# Shaping a nanobody against ClpS

ClpS is a bacterial adapter protein that delivers substrates to the ATP-dependent Clp protease. The site considered here combines an acidic loop with a neighbouring helical surface.

Target sequence: METIDNAATARLSDPRPRATGDDAERGPGRDEGVAIAPAKPKLKRPPLYRVILLNDDYTPMEFVVEVLERFFSMNRDKATQVMLAVHTQGKGVCGIYPRDIAETKAAQVNQCAKEHQHPLLCEVEPAQDDEE

Starting nanobody: QVQLVETGGGLVQAGGSLRLSCAASGNISRILIYGWFRQAPGKQRELVAAIAKDGSTVYADSVKGRFTISRDNTKGSVYLQMNSLKPEDTAVYYCAALSENPSGKQYLYWGRGTQVTVSS

Predicted complex (target, then binder):
């Protein structure tokens, strides 16, 4: 299994404009009222999302460990601990990221699982109780 | 189809040692990983240490260098040597086993747990 430091993998199927976050955008303007002006209204803190793996009884444990190492930069010790948490708690947290990054990582994992014909599912959930 | 029985818990002073044993019986030839988990009151059960069939081990950061997991594959026994015990190690300790049947379905088995209490 090759190292996948994100460079070879495209974004989520749901493209988000942050990849085009040009140098000029001072962070993504959510405020369409300033579409022309370079200045922005007061920034809102972007919400963070957990990337989680869900347990199933059939995905090989070694595959789960390799996914965690490859897509979440865990060493084998940490990846094994997270894999065991998935089995014992029903789910395990792989990391916390801004939405677009979290969705990209979940899509990468789900695509990898599909290519290897494993039922492993990776999901994204809000890390805090903020609304979008 | 797998039964796990823990022994060796008890009361010990901080800085002391205990050795936990877990006897596995039943269809133990299919067990891939044994583990020790612990749960303190009001806390979520957490991994302490695990050992795979090939002898490789993993430890929680909080116990590295103090605890050692080992197994005797012929007896189906798993051990946790706990040294330099701290009051924070006080918990019910559970032996666990993860097995796989011939169809590839995985099963998780738990023992009943043994209490470890570390007094300050």
């Amino acid at each position: 299994m090759e190292t996948i430091d994100n460079a070879a993998t495209a974004r989520l199927s749901d493209p988000r404009p942050r990849a085009t976050g040009d140098d000029a955008e001072r962070g993504p303007g959510r405020d369409e009222g300033v579409a022309i002006a370079p200045a922005k209204p007061k920034l809102k803190r972007p919400p963070l999302y957990r990337v989680i793996l869900l347990n199933d009884d059939y995905t090989p444990m070694e595959f789960v460990v390799e996914v965690l190492e490859r897509f979440f930069s865990m060493n084998r010790d940490k990846a094994t601990q997270v894999m065991l948490a998935v089995h014992t708690q029903g789910k395990g947290v792989c990391g916390i990221y801004p939405r677009d990054i979290a969705e990209t990582k979940a899509a990468q994992v789900n695509q990898c699982a599909k290519e290897h014909q494993h039922p492993l599912l990776c999901e994204v959930e809000p890390a805090q109780d903020d609304e979008e | 189809q797998v039964q796990l029985v823990e022994t060796g818990g008890g009361l010990v002073q901080a800085g002391g040692s205990l050795r936990l044993s877990c006897a596995a019986s039943g269809n133990i030839s299919r067990i891939l990983i044994y583990g020790w988990f612990r749960q303190a009151p009001g806390k979520q059960r957490e991994l302490v240490a695990a050992i795979a069939k090939d002898g490789s081990t993993v430890y929680a950061d909080s116990v590295k260098g103090r605890f050692t997991i080992s197994r005797d594959n012929t007896k189906g026994s798993v051990y946790l040597q706990m040294n330099s015990l701290k009051p924070e190690d006080t918990a019910v300790y559970y032996c666990a086993a993860l097995s796989e049947n011939p169809s590839g379905k995985q099963y998780l088995y738990w023992g009943r747990g043994t209490q470890v209490t570390v007094s300050s």

All structures and binding effects here are computed predictions, not measurements. Numbering is sequential along each chain and follows no antibody scheme.

Initially, the binder's CDR3 meets the target loop around Asp57, while its CDR1 touches target Met61 and Leu84. Its framework and CDR2 lie along the target's Asp77–Gln89 helical stretch. Each variant mutates the running best, beginning with this nanobody.

## CDR3 and the surface around target Met61

Binder Leu98 rests against target Met61 and His87, and binder Leu108 against target Thr88. In which direction do Leu98→Gln and Leu108→Thr shift affinity?

Prediction: Downward; affinity likely drops sharply. No reliable binding pose emerges. Making both side chains polar may weaken hydrophobic packing, though neither mutation can be blamed alone.

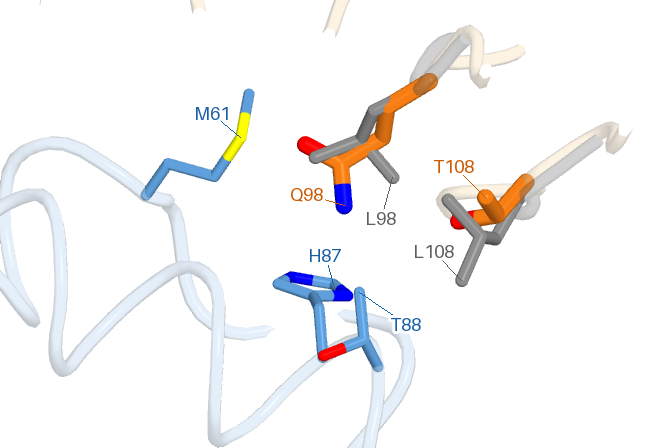
Leu98→Gln and Leu108→Thr are overlaid on the earlier pose, with old side chains gray, new ones orange, and target Met61, His87 and Thr88 blue. These views use one predicted model apiece and draw its polar contacts as dashes; the description keeps to bonds found in a majority of the models.

Binder Glu100 has no consistent contact with the target. Is the binder improved by Glu100→Arg?

Prediction: It appears so, and this variant becomes the running best. Arg100 forms a salt bridge with target Glu62. Binder Gln106 gains a hydrogen bond to the target's Met61 backbone but stops packing against Asp57, and binder Arg45 loses its backbone hydrogen bond to target Gln89. Arginine's reach and broad hydrogen-bonding tip may suit this spot.

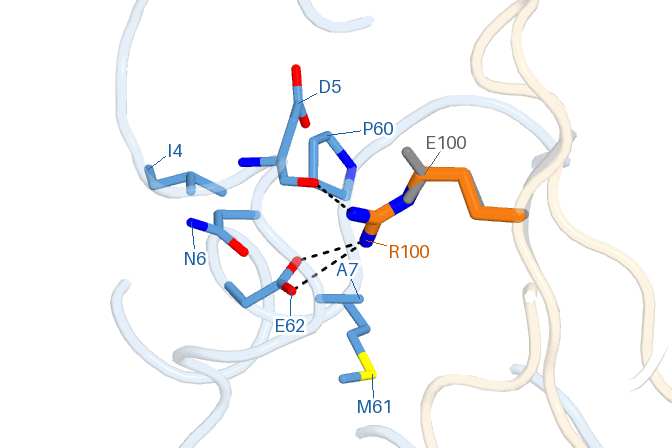
Glu100→Arg is shown near target Pro60, Met61 and Glu62, with the old binder overlaid on the new pose.

Binder Leu32, in CDR1, leans on target Met61. Should Leu32→Ile be considered a gain-of-binding variant?

Prediction: No, a large loss is expected. The pose moves, and Ile32 only grazes Met61. Branching closer to the backbone probably spoils the fit despite similar hydrophobicity.

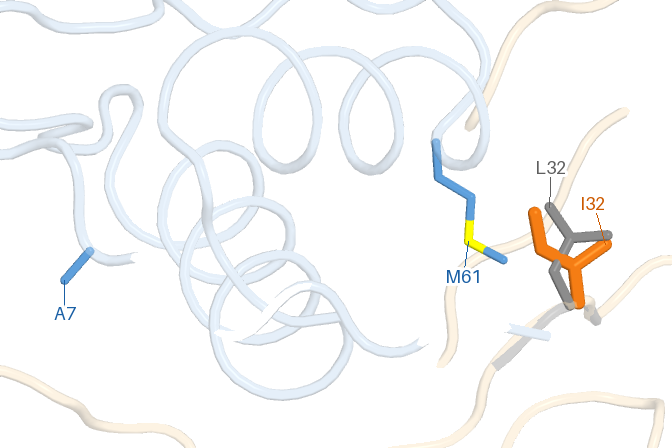
Leu32→Ile is shown with target Ala7 and Met61.

## The CDRs across the helices and acidic loop

Binder Ala50, in CDR2, lightly brushes target Leu12 and Leu84, as binder Gly104 does target Asp57 and Tyr58. Does Ala50→Val with Gly104→Asp represent an improvement?

Prediction: No, a severe regression in modelled binding. The binder cannot be placed with confidence. Valine may crowd the helical face, or aspartate may suit this loop arrangement poorly.

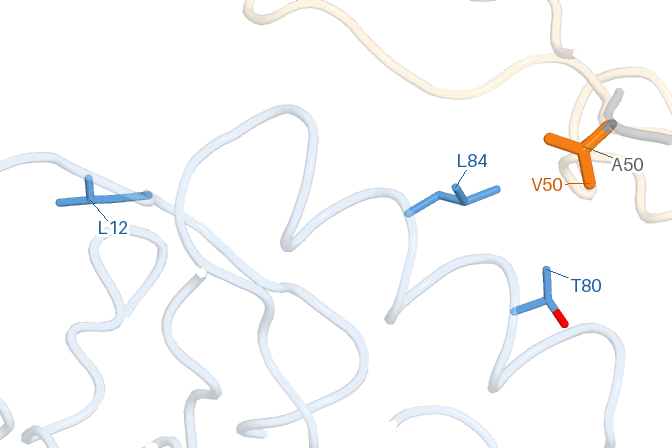
Ala50→Val is shown with target Leu12, Thr80 and Leu84.

Binder Arg100 pairs with target Glu62. Which way does Arg100→Leu move affinity?

Prediction: Downward, likely by a lot. Leu100 contacts target Ala7 instead, and binder Gln106 gains a hydrogen bond to the target's Asp57 backbone. These apparently cannot replace arginine's polar interactions.

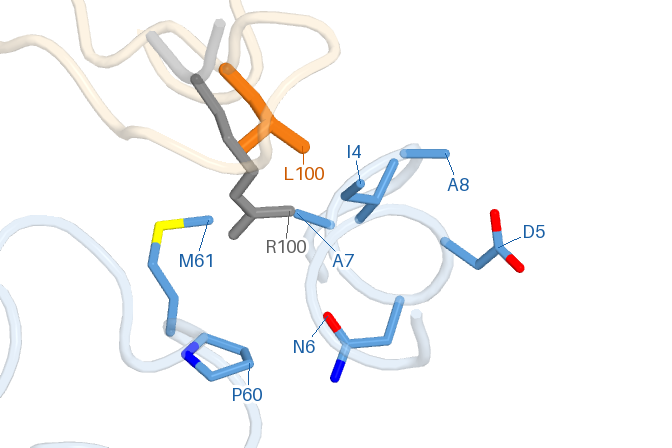
Arg100→Leu is shown near target Ala7, Pro60 and Met61.

In the running best, binder Ile33 touches target Met61, while binder Lys105 lies against target Asp57 and Tyr58, forming a salt bridge with the former. Is the binder improved by Ile33→Val and Lys105→His?

Prediction: It appears not; computed binding worsens greatly. The pose is uncertain. A smaller hydrophobic side chain and the loss of a dependable positive charge could each contribute.

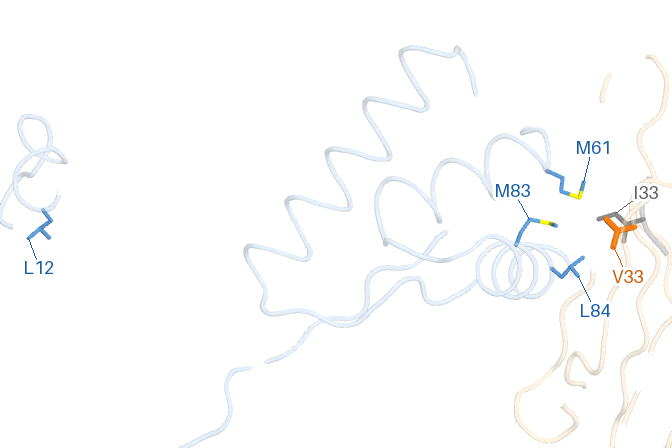
Ile33→Val is shown with target Leu12, Met61, Met83 and Leu84.

Binder Leu32 contacts target Met61, and binder Ala50 skims target Leu12 and Leu84. Should Leu32→Ile with Ala50→Tyr count as a gain-of-binding variant?

Prediction: No, it is expected to lose heavily. No convincing complex forms in the model. Leu32→Ile is already damaging alone, so any further harm from tyrosine's bulk is unresolved.

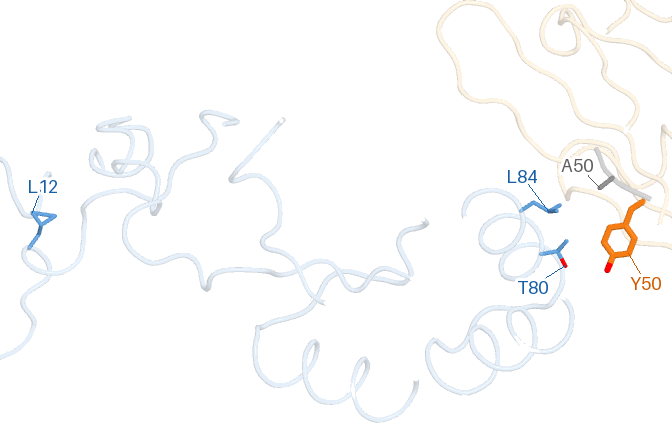
Ala50→Tyr is shown with target Leu12, Thr80 and Leu84.

Binder Lys105 meets target Tyr58 and pairs with target Asp57. Does Lys105→Ile represent an improvement?

Prediction: No, a regression in modelled binding. Ile105 keeps the Tyr58 contact but loses Asp57, while binder Gln106 picks up target Pro60. A long, positive side chain probably suits this acidic loop better than a branched hydrocarbon.

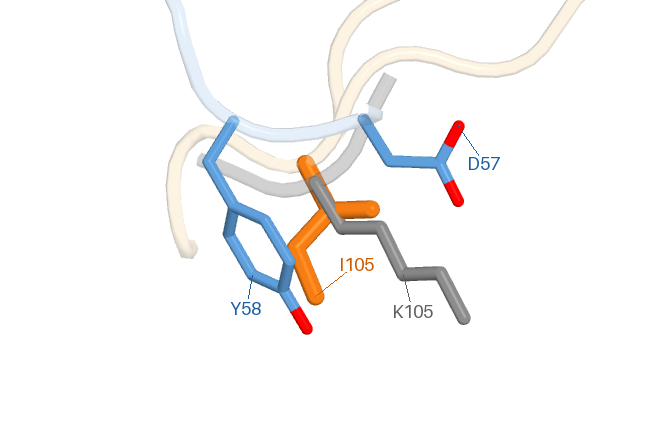
Lys105→Ile is shown with target Asp57 and Tyr58.

Binder Ser56 hydrogen-bonds to the target's Leu12 backbone. Binder Gln106 bonds backbone to backbone with target Asp57, and also to the backbone of target Thr59 and Met61. In which direction do Ser56→Pro and Gln106→Arg shift affinity?

Prediction: Downward; affinity likely falls steeply. There is no trustworthy pose to inspect. Proline lacks serine's hydrogen-bond donors, and arginine may be too long to fit against the target loop.

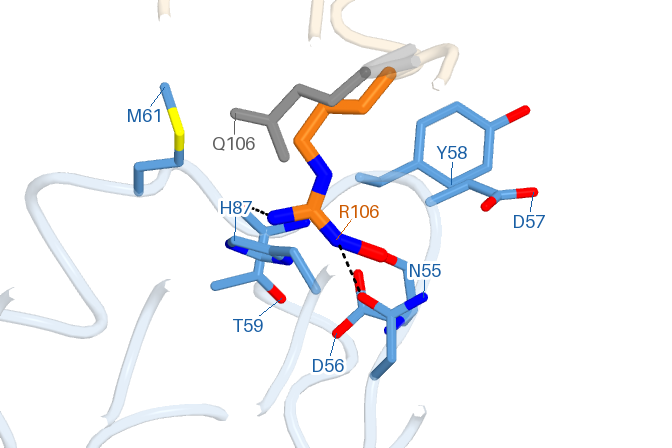
Gln106→Arg is shown near target Asp57, Thr59, Met61 and His87.

Binder Arg100 still has its salt bridge to target Glu62. Is the binder improved by Arg100→Lys?

Prediction: It appears not; computed binding is far worse. Lysine keeps the salt bridge, but the binder shifts. Charge alone therefore seems insufficient, and the shape of arginine's guanidinium group may matter.

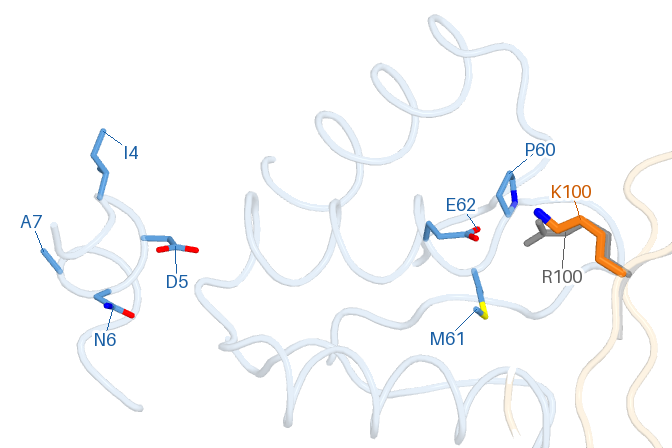
Arg100→Lys is shown near target Pro60, Met61 and Glu62.

## CDR3 and CDR2 around target Asp57, His87 and Thr80

Binder Gln106 hydrogen-bonds to the target backbone at Asp57, Thr59 and Met61, while binder Tyr107 makes no lasting contact. Should Gln106→Asn with Tyr107→Ser be considered a gain-of-binding variant?

Prediction: Yes, a gain is expected, and both mutations join the running best. In a shifted pose, Asn106 keeps the Asp57 and Thr59 bonds and nestles against Asp57 and Met61. Ser107 has no steady partner.

Binder Leu98 gains target Leu84, and binder Ile33 loses target Met61. Binder Arg100 trades its salt bridge for contact with target Pro60 and a hydrogen bond to the target's Tyr58 backbone. The smaller side chains may let CDR3 settle differently, but neither mutation is tested alone.

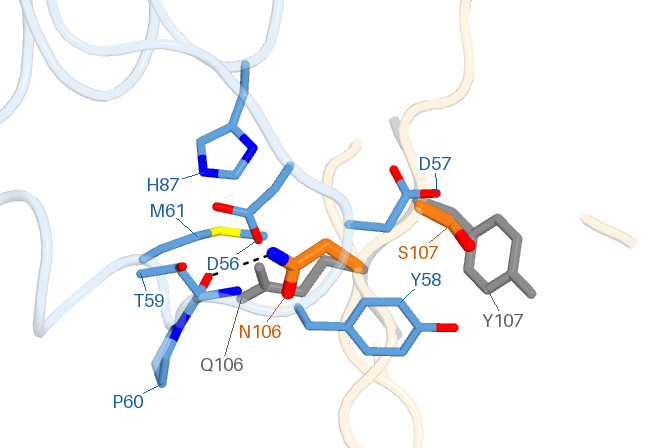
Gln106→Asn and Tyr107→Ser are shown with target Asp56 through Met61 and His87.

Binder Ala52 has no regular target contact, while binder Leu98 touches target Met61, Leu84 and His87. Does Ala52→Leu with Leu98→Phe represent an improvement?

Prediction: Yes, modelled binding improves, and both mutations are carried forward. Phe98 retains leucine's partners and reaches target Thr88, while Leu52 just brushes target Thr80. Binder Asn106 loses contact with target Met61. The aromatic ring plausibly covers this surface more fully, although the gain belongs to the pair.

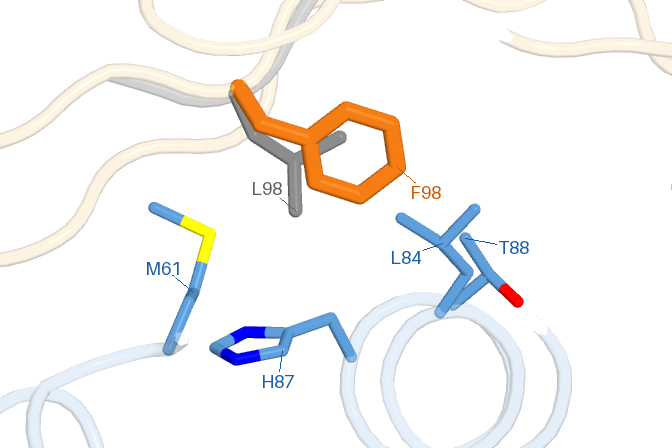
Leu98→Phe is shown with target Met61, Leu84, His87 and Thr88.

Binder Gly104 grazes target Asp57 and Tyr58, and binder Lys105 rests against both. Which way do Gly104→Asp and Lys105→Arg move affinity?

Prediction: Neither way; affinity is likely about unchanged, and the running best stays. Both positions keep their contacts, and Arg105 adds a salt bridge to Asp57. Placing Asp104 beside an acidic loop may offset that attraction.

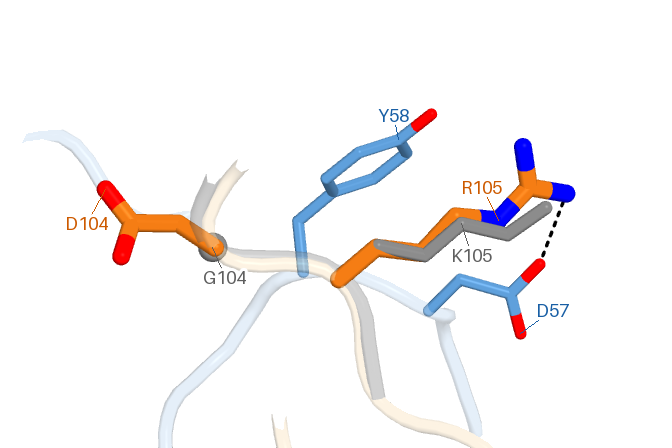
Gly104→Asp and Lys105→Arg are shown with target Asp57 and Tyr58.

Binder Ser99 scarcely reaches target Met61. Binder Asn106 lies against target Asp57 and His87 and hydrogen-bonds to the target backbone at Asp57 and Thr59. Is the binder improved by Ser99→Thr and Asn106→Ser?

Prediction: It appears not; computed binding hardly changes, and neither mutation is kept. Thr99 remains marginal, and Ser106 retains only the backbone-to-backbone bond with Asp57. The contacts do not explain why the losses cost so little.

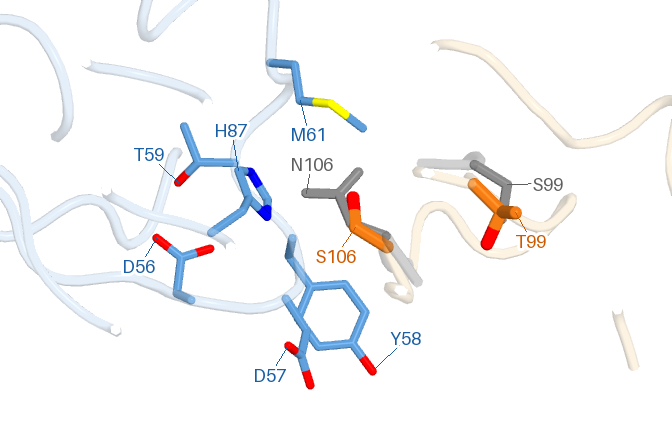
Ser99→Thr and Asn106→Ser are shown near target Asp57, Thr59, Met61 and His87.

Binder Leu52 makes glancing contact with target Thr80. Should Leu52→Phe be considered a gain-of-binding variant?

Prediction: No, it is expected to lose binding. Phe52 sits more firmly against Thr80, but binder Val58 loses contact with target Asp77. The larger ring may disturb how CDR2 lies along the helix.

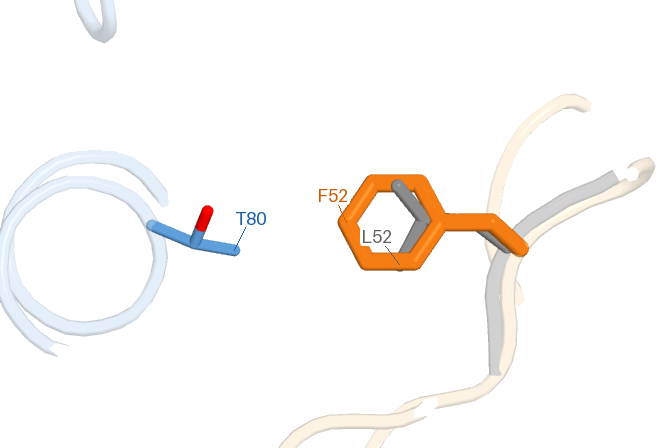
Leu52→Phe is shown with target Thr80, with the old binder overlaid on the new pose.

## The whole interface

The best design carries Ala52→Leu, Leu98→Phe, Glu100→Arg, Gln106→Asn and Tyr107→Ser. Its interface is confidently modelled, and its predicted binding is far better than the starting nanobody's.

Final sequence: QVQLVETGGGLVQAGGSLRLSCAASGNISRILIYGWFRQAPGKQRELVAAILKDGSTVYADSVKGRFTISRDNTKGSVYLQMNSLKPEDTAVYYCAAFSRNPSGKNSLYWGRGTQVTVSS

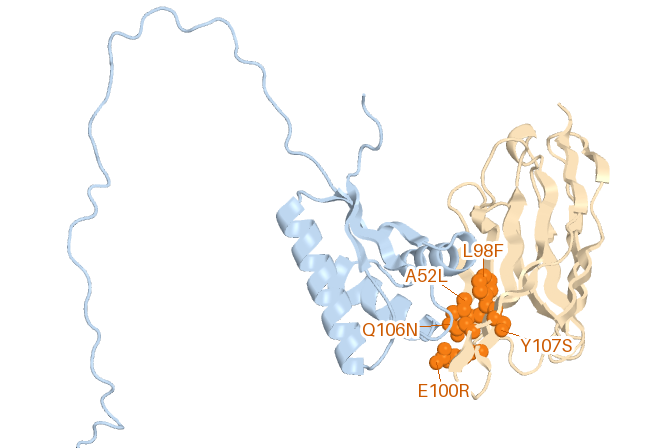
The final complex shows the target in pale blue and the binder in pale orange, with mutated side chains as orange spheres.

Over target Met61, Leu84, His87 and Thr88, the predictions favor closely fitting hydrophobic side chains: leucine at binder position 32 and phenylalanine at 98, the latter tested together with Leu52. Binder Ile33, Phe37, Leu47, Val58, Leu108 and Trp110 extend the packing along the helical surface. Binder Tyr59 adds a backbone hydrogen bond to target Gln81, and binder Lys64 a salt bridge to target Asp77.

Along the acidic loop, they favor arginine at binder position 100 and a long, positive side chain at 105. Position 106 suits a compact polar residue, alongside binder Ser107, with its backbone bonded to target Asp57.

They disfavor isoleucine at binder positions 32 and 105, leucine or lysine at 100, and phenylalanine at 52. Polar replacements at 98 and 108, larger residues at 50 and arginine at 106 also look risky, though each is tested only within a pair.